Designing a minibinder against a phage XkdN-like protein

A phenylalanine one residue from the end of the chain marks this site on the phage XkdN-like protein from Oceanobacillus. Its ring sits among side chains from the first strand and the helix of an 86-residue minibinder. Every structure here, and every gain, loss or lack of change in binding, is a computational estimate rather than a measurement.

Target sequence: MTRPKISLMEAYMIETMRVNGITNEEIIAGVKAKDVSGWKQINEKFDFEQLIALAEKDLAAFEKVIHDGYAVKFVTVGGLERLLSLKFGKEDGKDYQKQQAGVIDLNLDEPALNELKQILSLNWKVEDGAEGISVLLKDQKDFS

Starting binder: SLDLDNFEIKEFMEDEEHIFLAVLLLNEGVYFYYELDRKTREILEALIADKNGELLATIDKNDKKFKKERKIAEKLRDKVLKKIDQ

Folding the sequences together gives this model.
């Protein structure tokens, strides 16, 4: 089963709303009504109207994103850290060690690890080690 | 006024439809993250963040917010793609 893919920014918006107590049902209702004005206080830099646009392209896919889960088209190193914080409650120096190319010693239980694997874009590799999980960028072309 | 000539390509990924880039402006400490159309190289989405990860701007092809930042992102994209194409 293939999850709908969304942008990193769309994932930030959804997970930020969730940590602020907005339910899945409220997200869907607001987007369907084209009324996201109540969410501006959460983060003024977020353009929540992008979620309306996403739903207008394919409402069924949008509802699947909210209810069943999503994948992210391109997760950056900073994006990984932010998603670990927003969605998984994991923080640098407490729950993992930051590396230049990702994270190591990440403490996730099996359901959370499975969820993270489904979210991550193709540029990441996940390895399960004795002291924790590593999530590291795959080898990239040298453009120097 | 930003120094667009001193950059590092931090991340690069492509699939059948898209090019994805993470670019650091070395003298500014600012990251540009791109989703580009594979054929046209049009910016479909871009994120600009500072060195602390704070989001400075979001750019979407379908909205007109952040017009100054869009022009900067387009200039940087062109410089980055020129280097990639070498």

That phenylalanine, target F143, touches binder I9, F12 and I84. The binder's sheet covers target K73, F74 and T76 and extends to S7 and M9, while its loops reach F46, D47 and R82. Mutations always refer to the binder. Each variant is built on and compared with the reference, the best design so far, which is initially the starting binder.

A49Y+K65R+I84V ranks far better. On strand 4, Y49 reaches target R82, where alanine made no lasting contact. At loop position 65, lysine's salt bridge to target D47 gives way to hydrogen bonds from arginine to the target backbone at E44, K45 and F46, an arrangement suited to the several donors of a guanidinium group. In the helix, V84 keeps the contact with target F143. This comparison cannot divide the credit, and all three mutations enter the new reference.

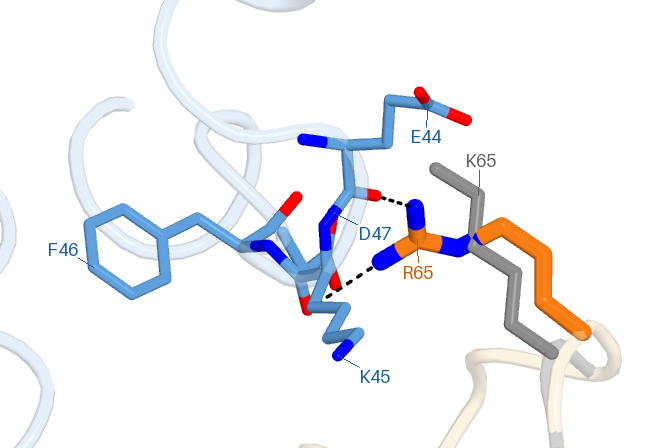
K65R beside target E44, K45, F46 and D47, with the old side chain in gray, the new one in orange and target residues in blue. Here and below, any dashes link polar atoms that lie close in one sampled model; the text goes by what most predictions agree on, which may be fewer bonds.

With E11R+L47V+D63E, predicted binding is much weaker. In the reference, E11 on strand 1 hydrogen-bonds to the backbone of target V77, binder L47 touches target M9, and binder D63 lies near the like-charged target D47. The variant cannot be placed reliably. Arginine cannot replace glutamate as a hydrogen-bond acceptor, which is one possible cause.

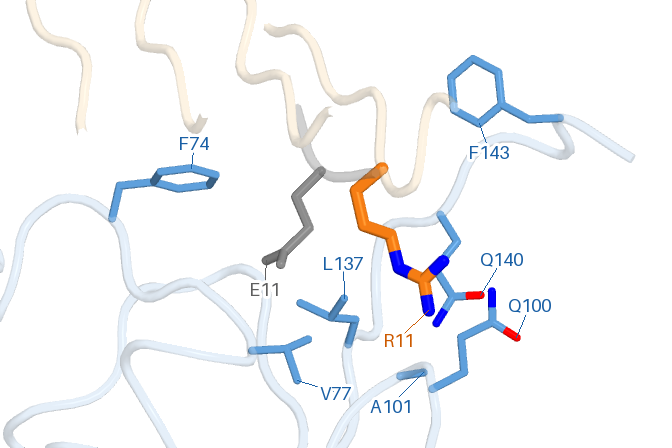
E11R with target F74, V77, L137 and Q140.

E45R alone is predicted to be strongly deleterious. This strand 4 glutamate hydrogen-bonds to target S7 and Q50, and with arginine no dependable binding mode emerges. The serine hydroxyl and glutamine amide probably suit a carboxylate better than a longer, positively charged side chain.

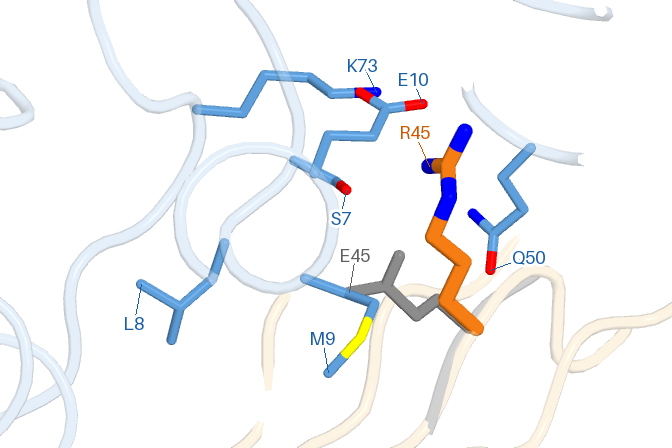
E45R overlaid on the reference pose, near target S7, M9 and Q50.

F12Y+Y49F+R65K is expected to reduce affinity sharply. Tyrosine at binder position 12 preserves both the backbone hydrogen bond to target Q140 and the packing against F143. Binder F49, however, loses target R82, and K65 returns to the salt bridge with target D47 in place of arginine's backbone bonds. Hydrogen bonds from binder E45 to target Q50 and from binder T58 to target K45 also disappear, so a thinner polar network may contribute.

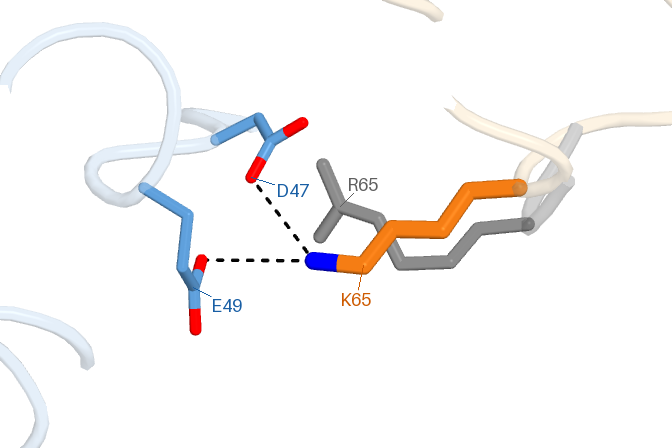
R65K with target D47 and E49, the old binder overlaid on the new pose.

E11I+F20Y+K83H ranks far worse. Isoleucine removes the carboxylate that bonds to the backbone of target V77. Tyrosine adds a hydroxyl to the strand 2 ring lying against target K73 and F74, and histidine replaces a helix lysine that bonds to the backbone of target F143. With no trustworthy structure for the complex, any of these could be responsible.

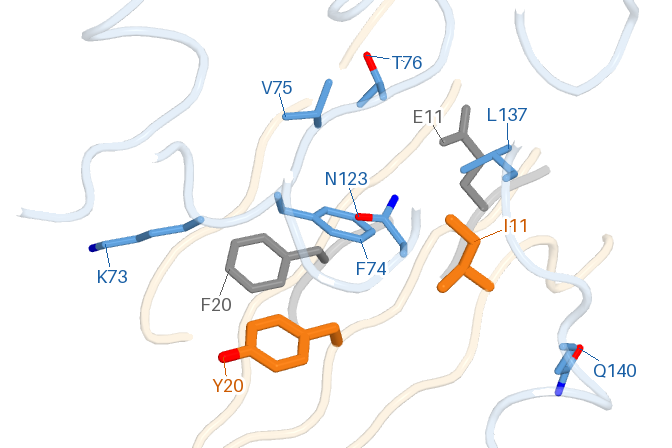
E11I and F20Y with target K73, F74, T76 and L137.

F20I+A22M+Y49Q is expected to be a much weaker binder. It gives up the rings that rest on target K73 and F74 and on target R82, and enlarges a strand 2 alanine that only grazes target F74 and T76. Lost packing or crowding around F74 is plausible, but the variant's placement is too uncertain to show either.

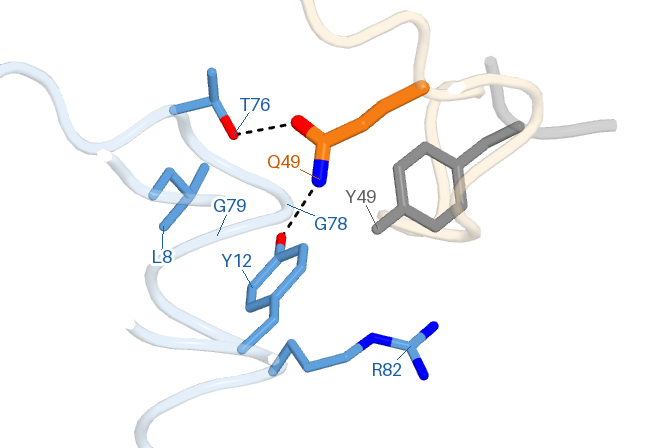
Y49Q with target L8, Y12, T76 and R82.

Predicted binding is also far weaker for M13K+F20V+E45I. Binder M13, on strand 1, normally lies against target F74, S121 and N123, sharing F74 with binder F20. The mutations put a charge and a smaller side chain beside that ring, and remove the group that bonds to target S7 and Q50. No reliable complex is available to separate these effects.

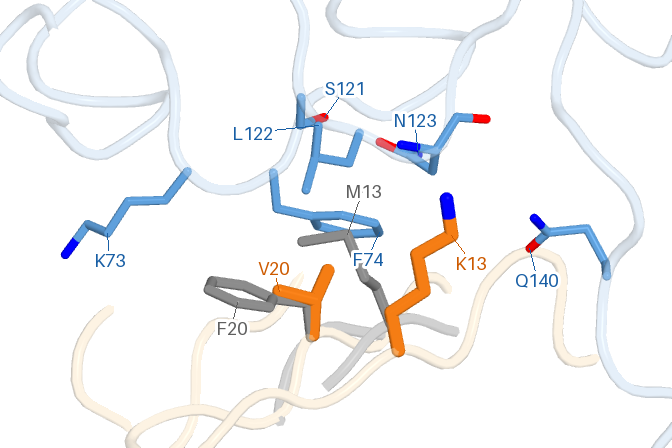
M13K and F20V overlaid on the reference pose, near target K73, F74, S121 and N123.

L56Y is predicted to be highly deleterious. The strand 5 leucine only brushes target K45, yet with tyrosine the binder has no well-defined position on the target. The contacts do not explain so large an effect.

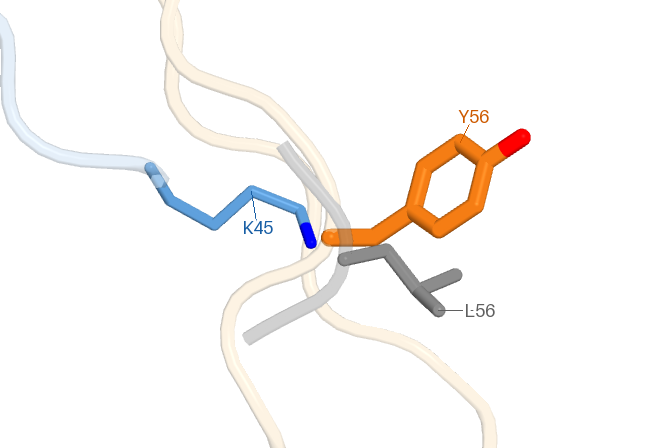
L56Y beside target K45.

Y49Q by itself is predicted to be neutral, and the reference keeps Y49. Glutamine gives up the packing on target R82 and only skims target Y12, while binder L47 gains a contact with target L8. The ring at position 49 therefore seems dispensable here, which points to the strand 2 mutations as the likelier trouble in F20I+A22M+Y49Q.

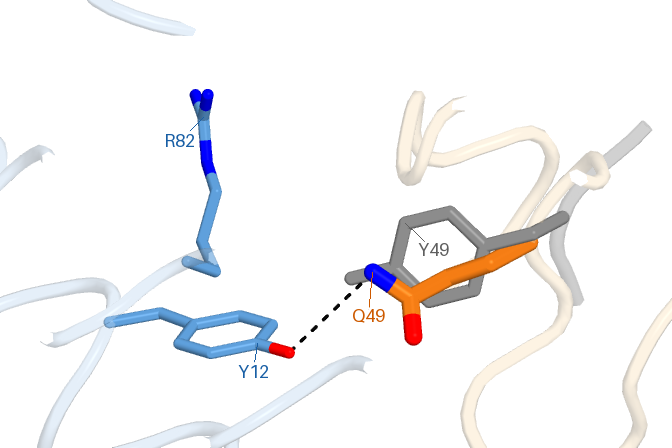
Y49Q with target Y12 and R82.

E45W+L55E+L56E ranks much worse. A bulky indole replaces the carboxylate that bonds to target S7 and Q50. Binder L55, a loop residue resting on target K45 and F46, becomes acidic along with its neighbor. Glutamates near a target lysine might look attractive, but no convincing complex results.

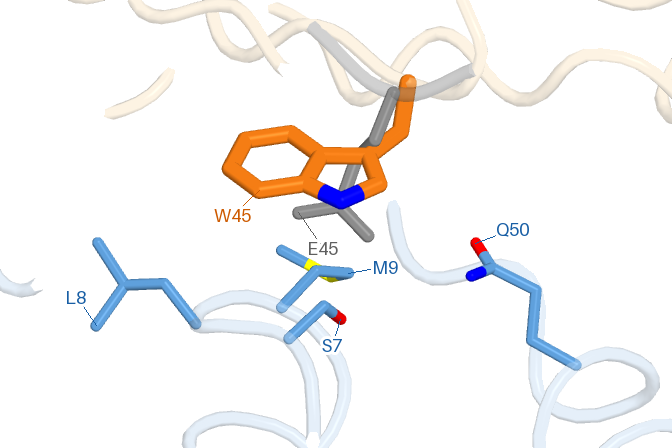
E45W overlaid on the reference pose, near target S7, L8, M9 and Q50.

E11A+F12N+G53A is expected to reduce affinity greatly. Alanine at 11 cannot make the side-chain bond to target V77, asparagine at 12 removes a ring from beside target F143, and alanine at 53 restricts a loop backbone. The variant has no dependable placement, and the share of each mutation is unknown.

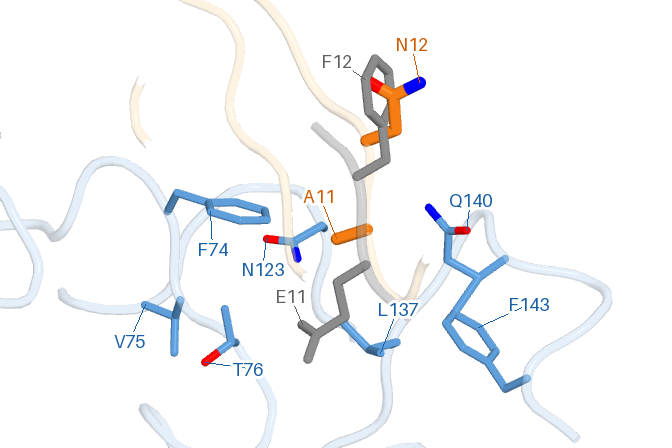
E11A and F12N with target T76, L137, Q140 and F143.

A57G ranks worse. Both residues make only glancing contact with target K45, while elsewhere binder Y49 loses target R82 and binder L47 gains target L8. Those same shifts accompany the neutral Y49Q, so they explain little. Glycine may instead loosen strand 5, since it generally favors sheet structure poorly.

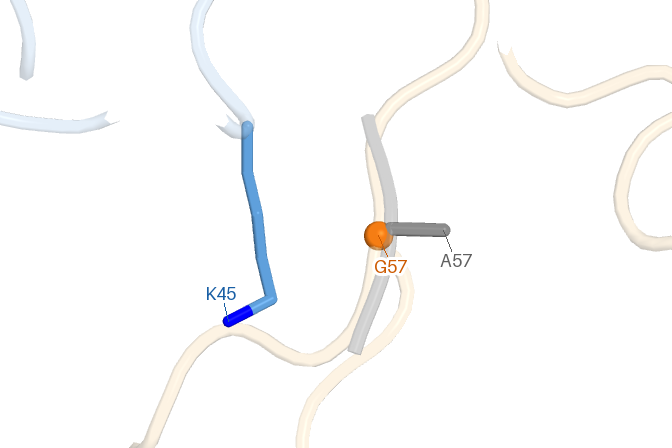
A57G beside target K45.

L47M is expected to enhance affinity substantially. Leucine at this strand 4 position reaches only target M9, whereas methionine lies against L8, M9 and Y12 on a target helix. Its longer, unbranched and flexible side chain probably follows this hydrophobic surface more closely. Binder Y33 also gains target L8 and F74, and binder E11 regains F74. This variant becomes the reference.

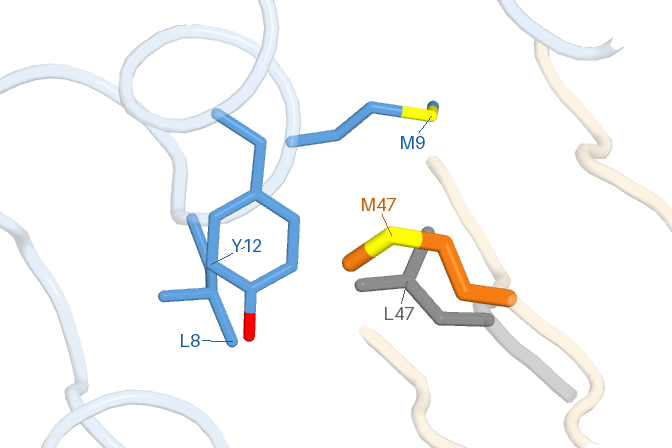
L47M with target L8, M9 and Y12.

Y33E leaves predicted binding about the same. On strand 3, tyrosine rests against target L8, F74 and T76. Glutamate keeps only T76 of these, but hydrogen-bonds to it and forms a salt bridge with target R82. Polar gains appear to balance the lost packing, and Y33 stays in the reference.

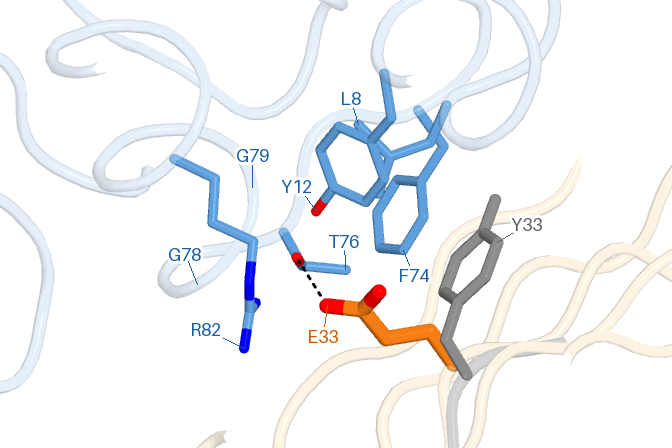
Y33E with target L8, F74, T76 and R82.

E17N+M47L+Y49A is expected to be a far weaker binder. Loop position 17 makes no lasting target contact with either residue, and alanine at 49 loses target R82. Leucine at 47 retreats to target M9 alone, while binder Y33 loses target L8 and F74. Given the effect of L47M by itself, its reversal probably accounts for much of the decline.

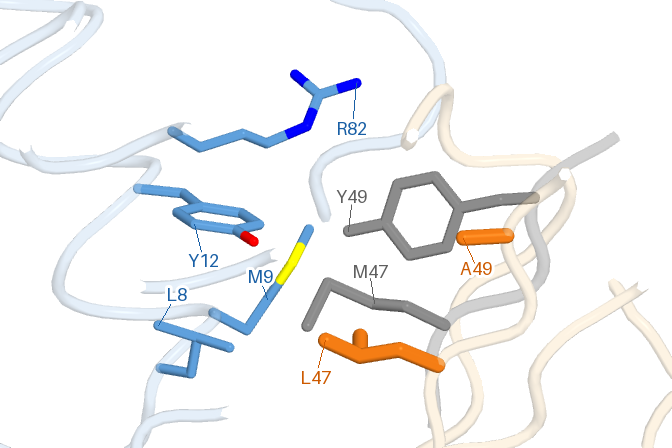
M47L and Y49A with target L8, M9, Y12 and R82.

M13S+F20V+K83V is predicted to be severely deleterious. Binder M13 and F20, which both cover target F74, become smaller, and valine at 83 cannot make lysine's hydrogen bond to the backbone of target F143. The complex is too uncertain to inspect, but both target phenylalanines probably lose support.

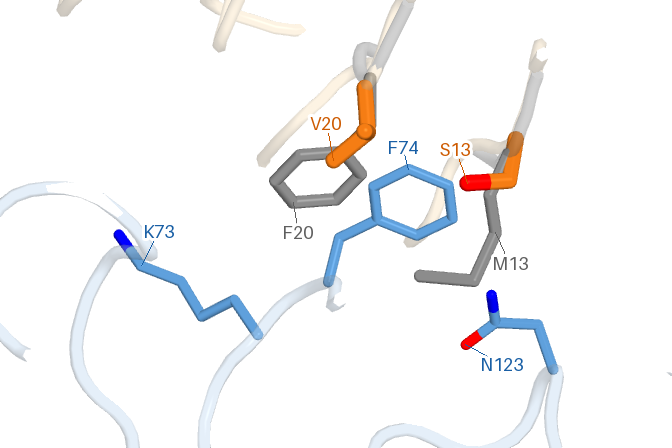
M13S and F20V overlaid on the reference pose, near target K73, F74 and N123.

For K10M+F20Q+Y33G, predicted binding is much weaker. Binder Q20 no longer holds target K73 and F74, and G33 retains only a faint touch on F74. The binder settles in a different orientation, in which strand 1 position 10, formerly just grazing target Q140, pairs backbone to backbone with target L8 and M9 and leans on K73. These new contacts apparently do not make up for the original interface.

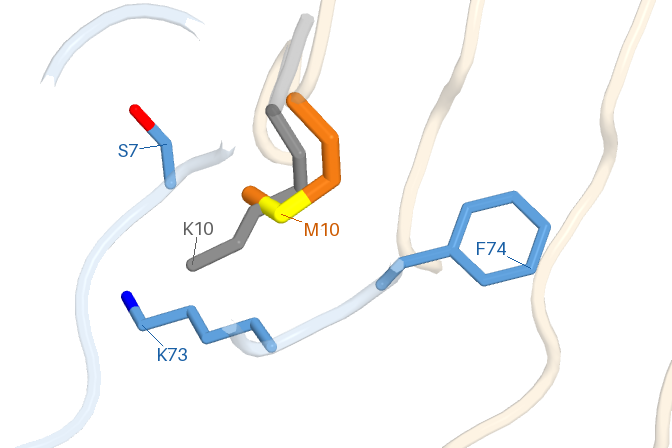
K10M with target S7, K73 and F74, the old binder overlaid on the new pose.

R65K alone ranks worse. Arginine bonds to the target backbone at E44, K45 and F46, whereas lysine keeps only the bond to E44 and sits near the like-charged target K40. Since both side chains are positive, arginine's advantage probably lies in its shape and its spread of hydrogen-bond donors. R65 stays.

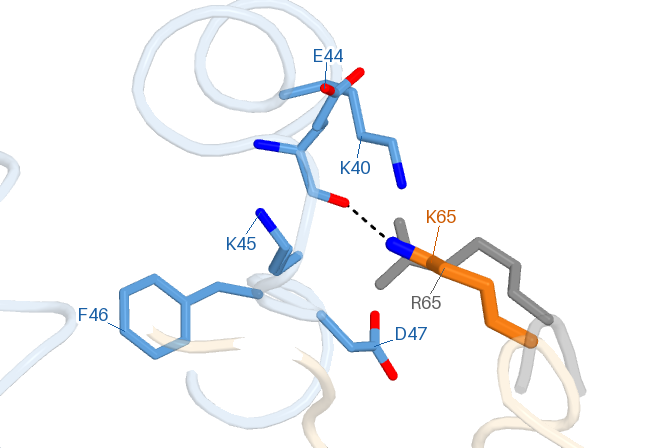
R65K with target K40, E44, K45, F46 and D47.

The best design overall is the starting binder with L47M+A49Y+K65R+I84V. It ranks far better than the start, and its interface is predicted with confidence.

Final binder: SLDLDNFEIKEFMEDEEHIFLAVLLLNEGVYFYYELDRKTREILEAMIYDKNGELLATIDKNDKRFKKERKIAEKLRDKVLKKVDQ

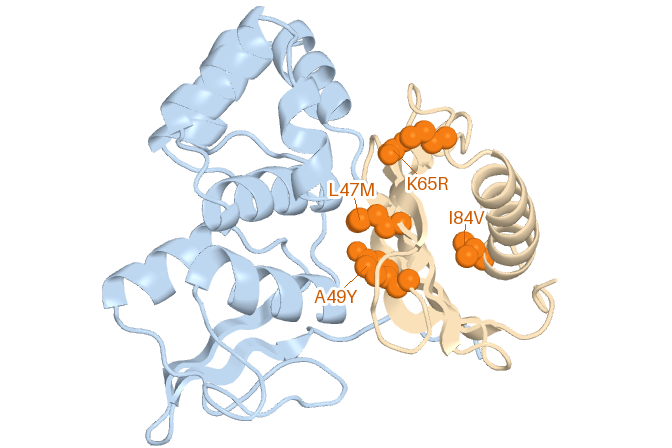
The whole final complex, with the target in pale blue, the binder in pale orange and the side chains that differ from the start as orange spheres.

Against this target, the predictions favor a flexible hydrophobic side chain, methionine, at binder position 47 to cover target L8, M9 and Y12. They favor glutamate at binder position 45 for target S7 and Q50, and arginine at 65 for the target backbone from E44 to F46. Single mutations support each of these choices.

The predictions also favor keeping binder E11 at the backbone of target V77, binder M13 and F20 around target F74, and binder F12 and K83 beside target F143, although this evidence comes only from combined mutations. There is more freedom at binder position 33, which takes tyrosine or glutamate, and at 49, which takes tyrosine or glutamine. The changes they argue against in the binder are arginine at 45, lysine at 65, tyrosine at 56, glycine at 57 and, less certainly, smaller side chains at 13 and 20.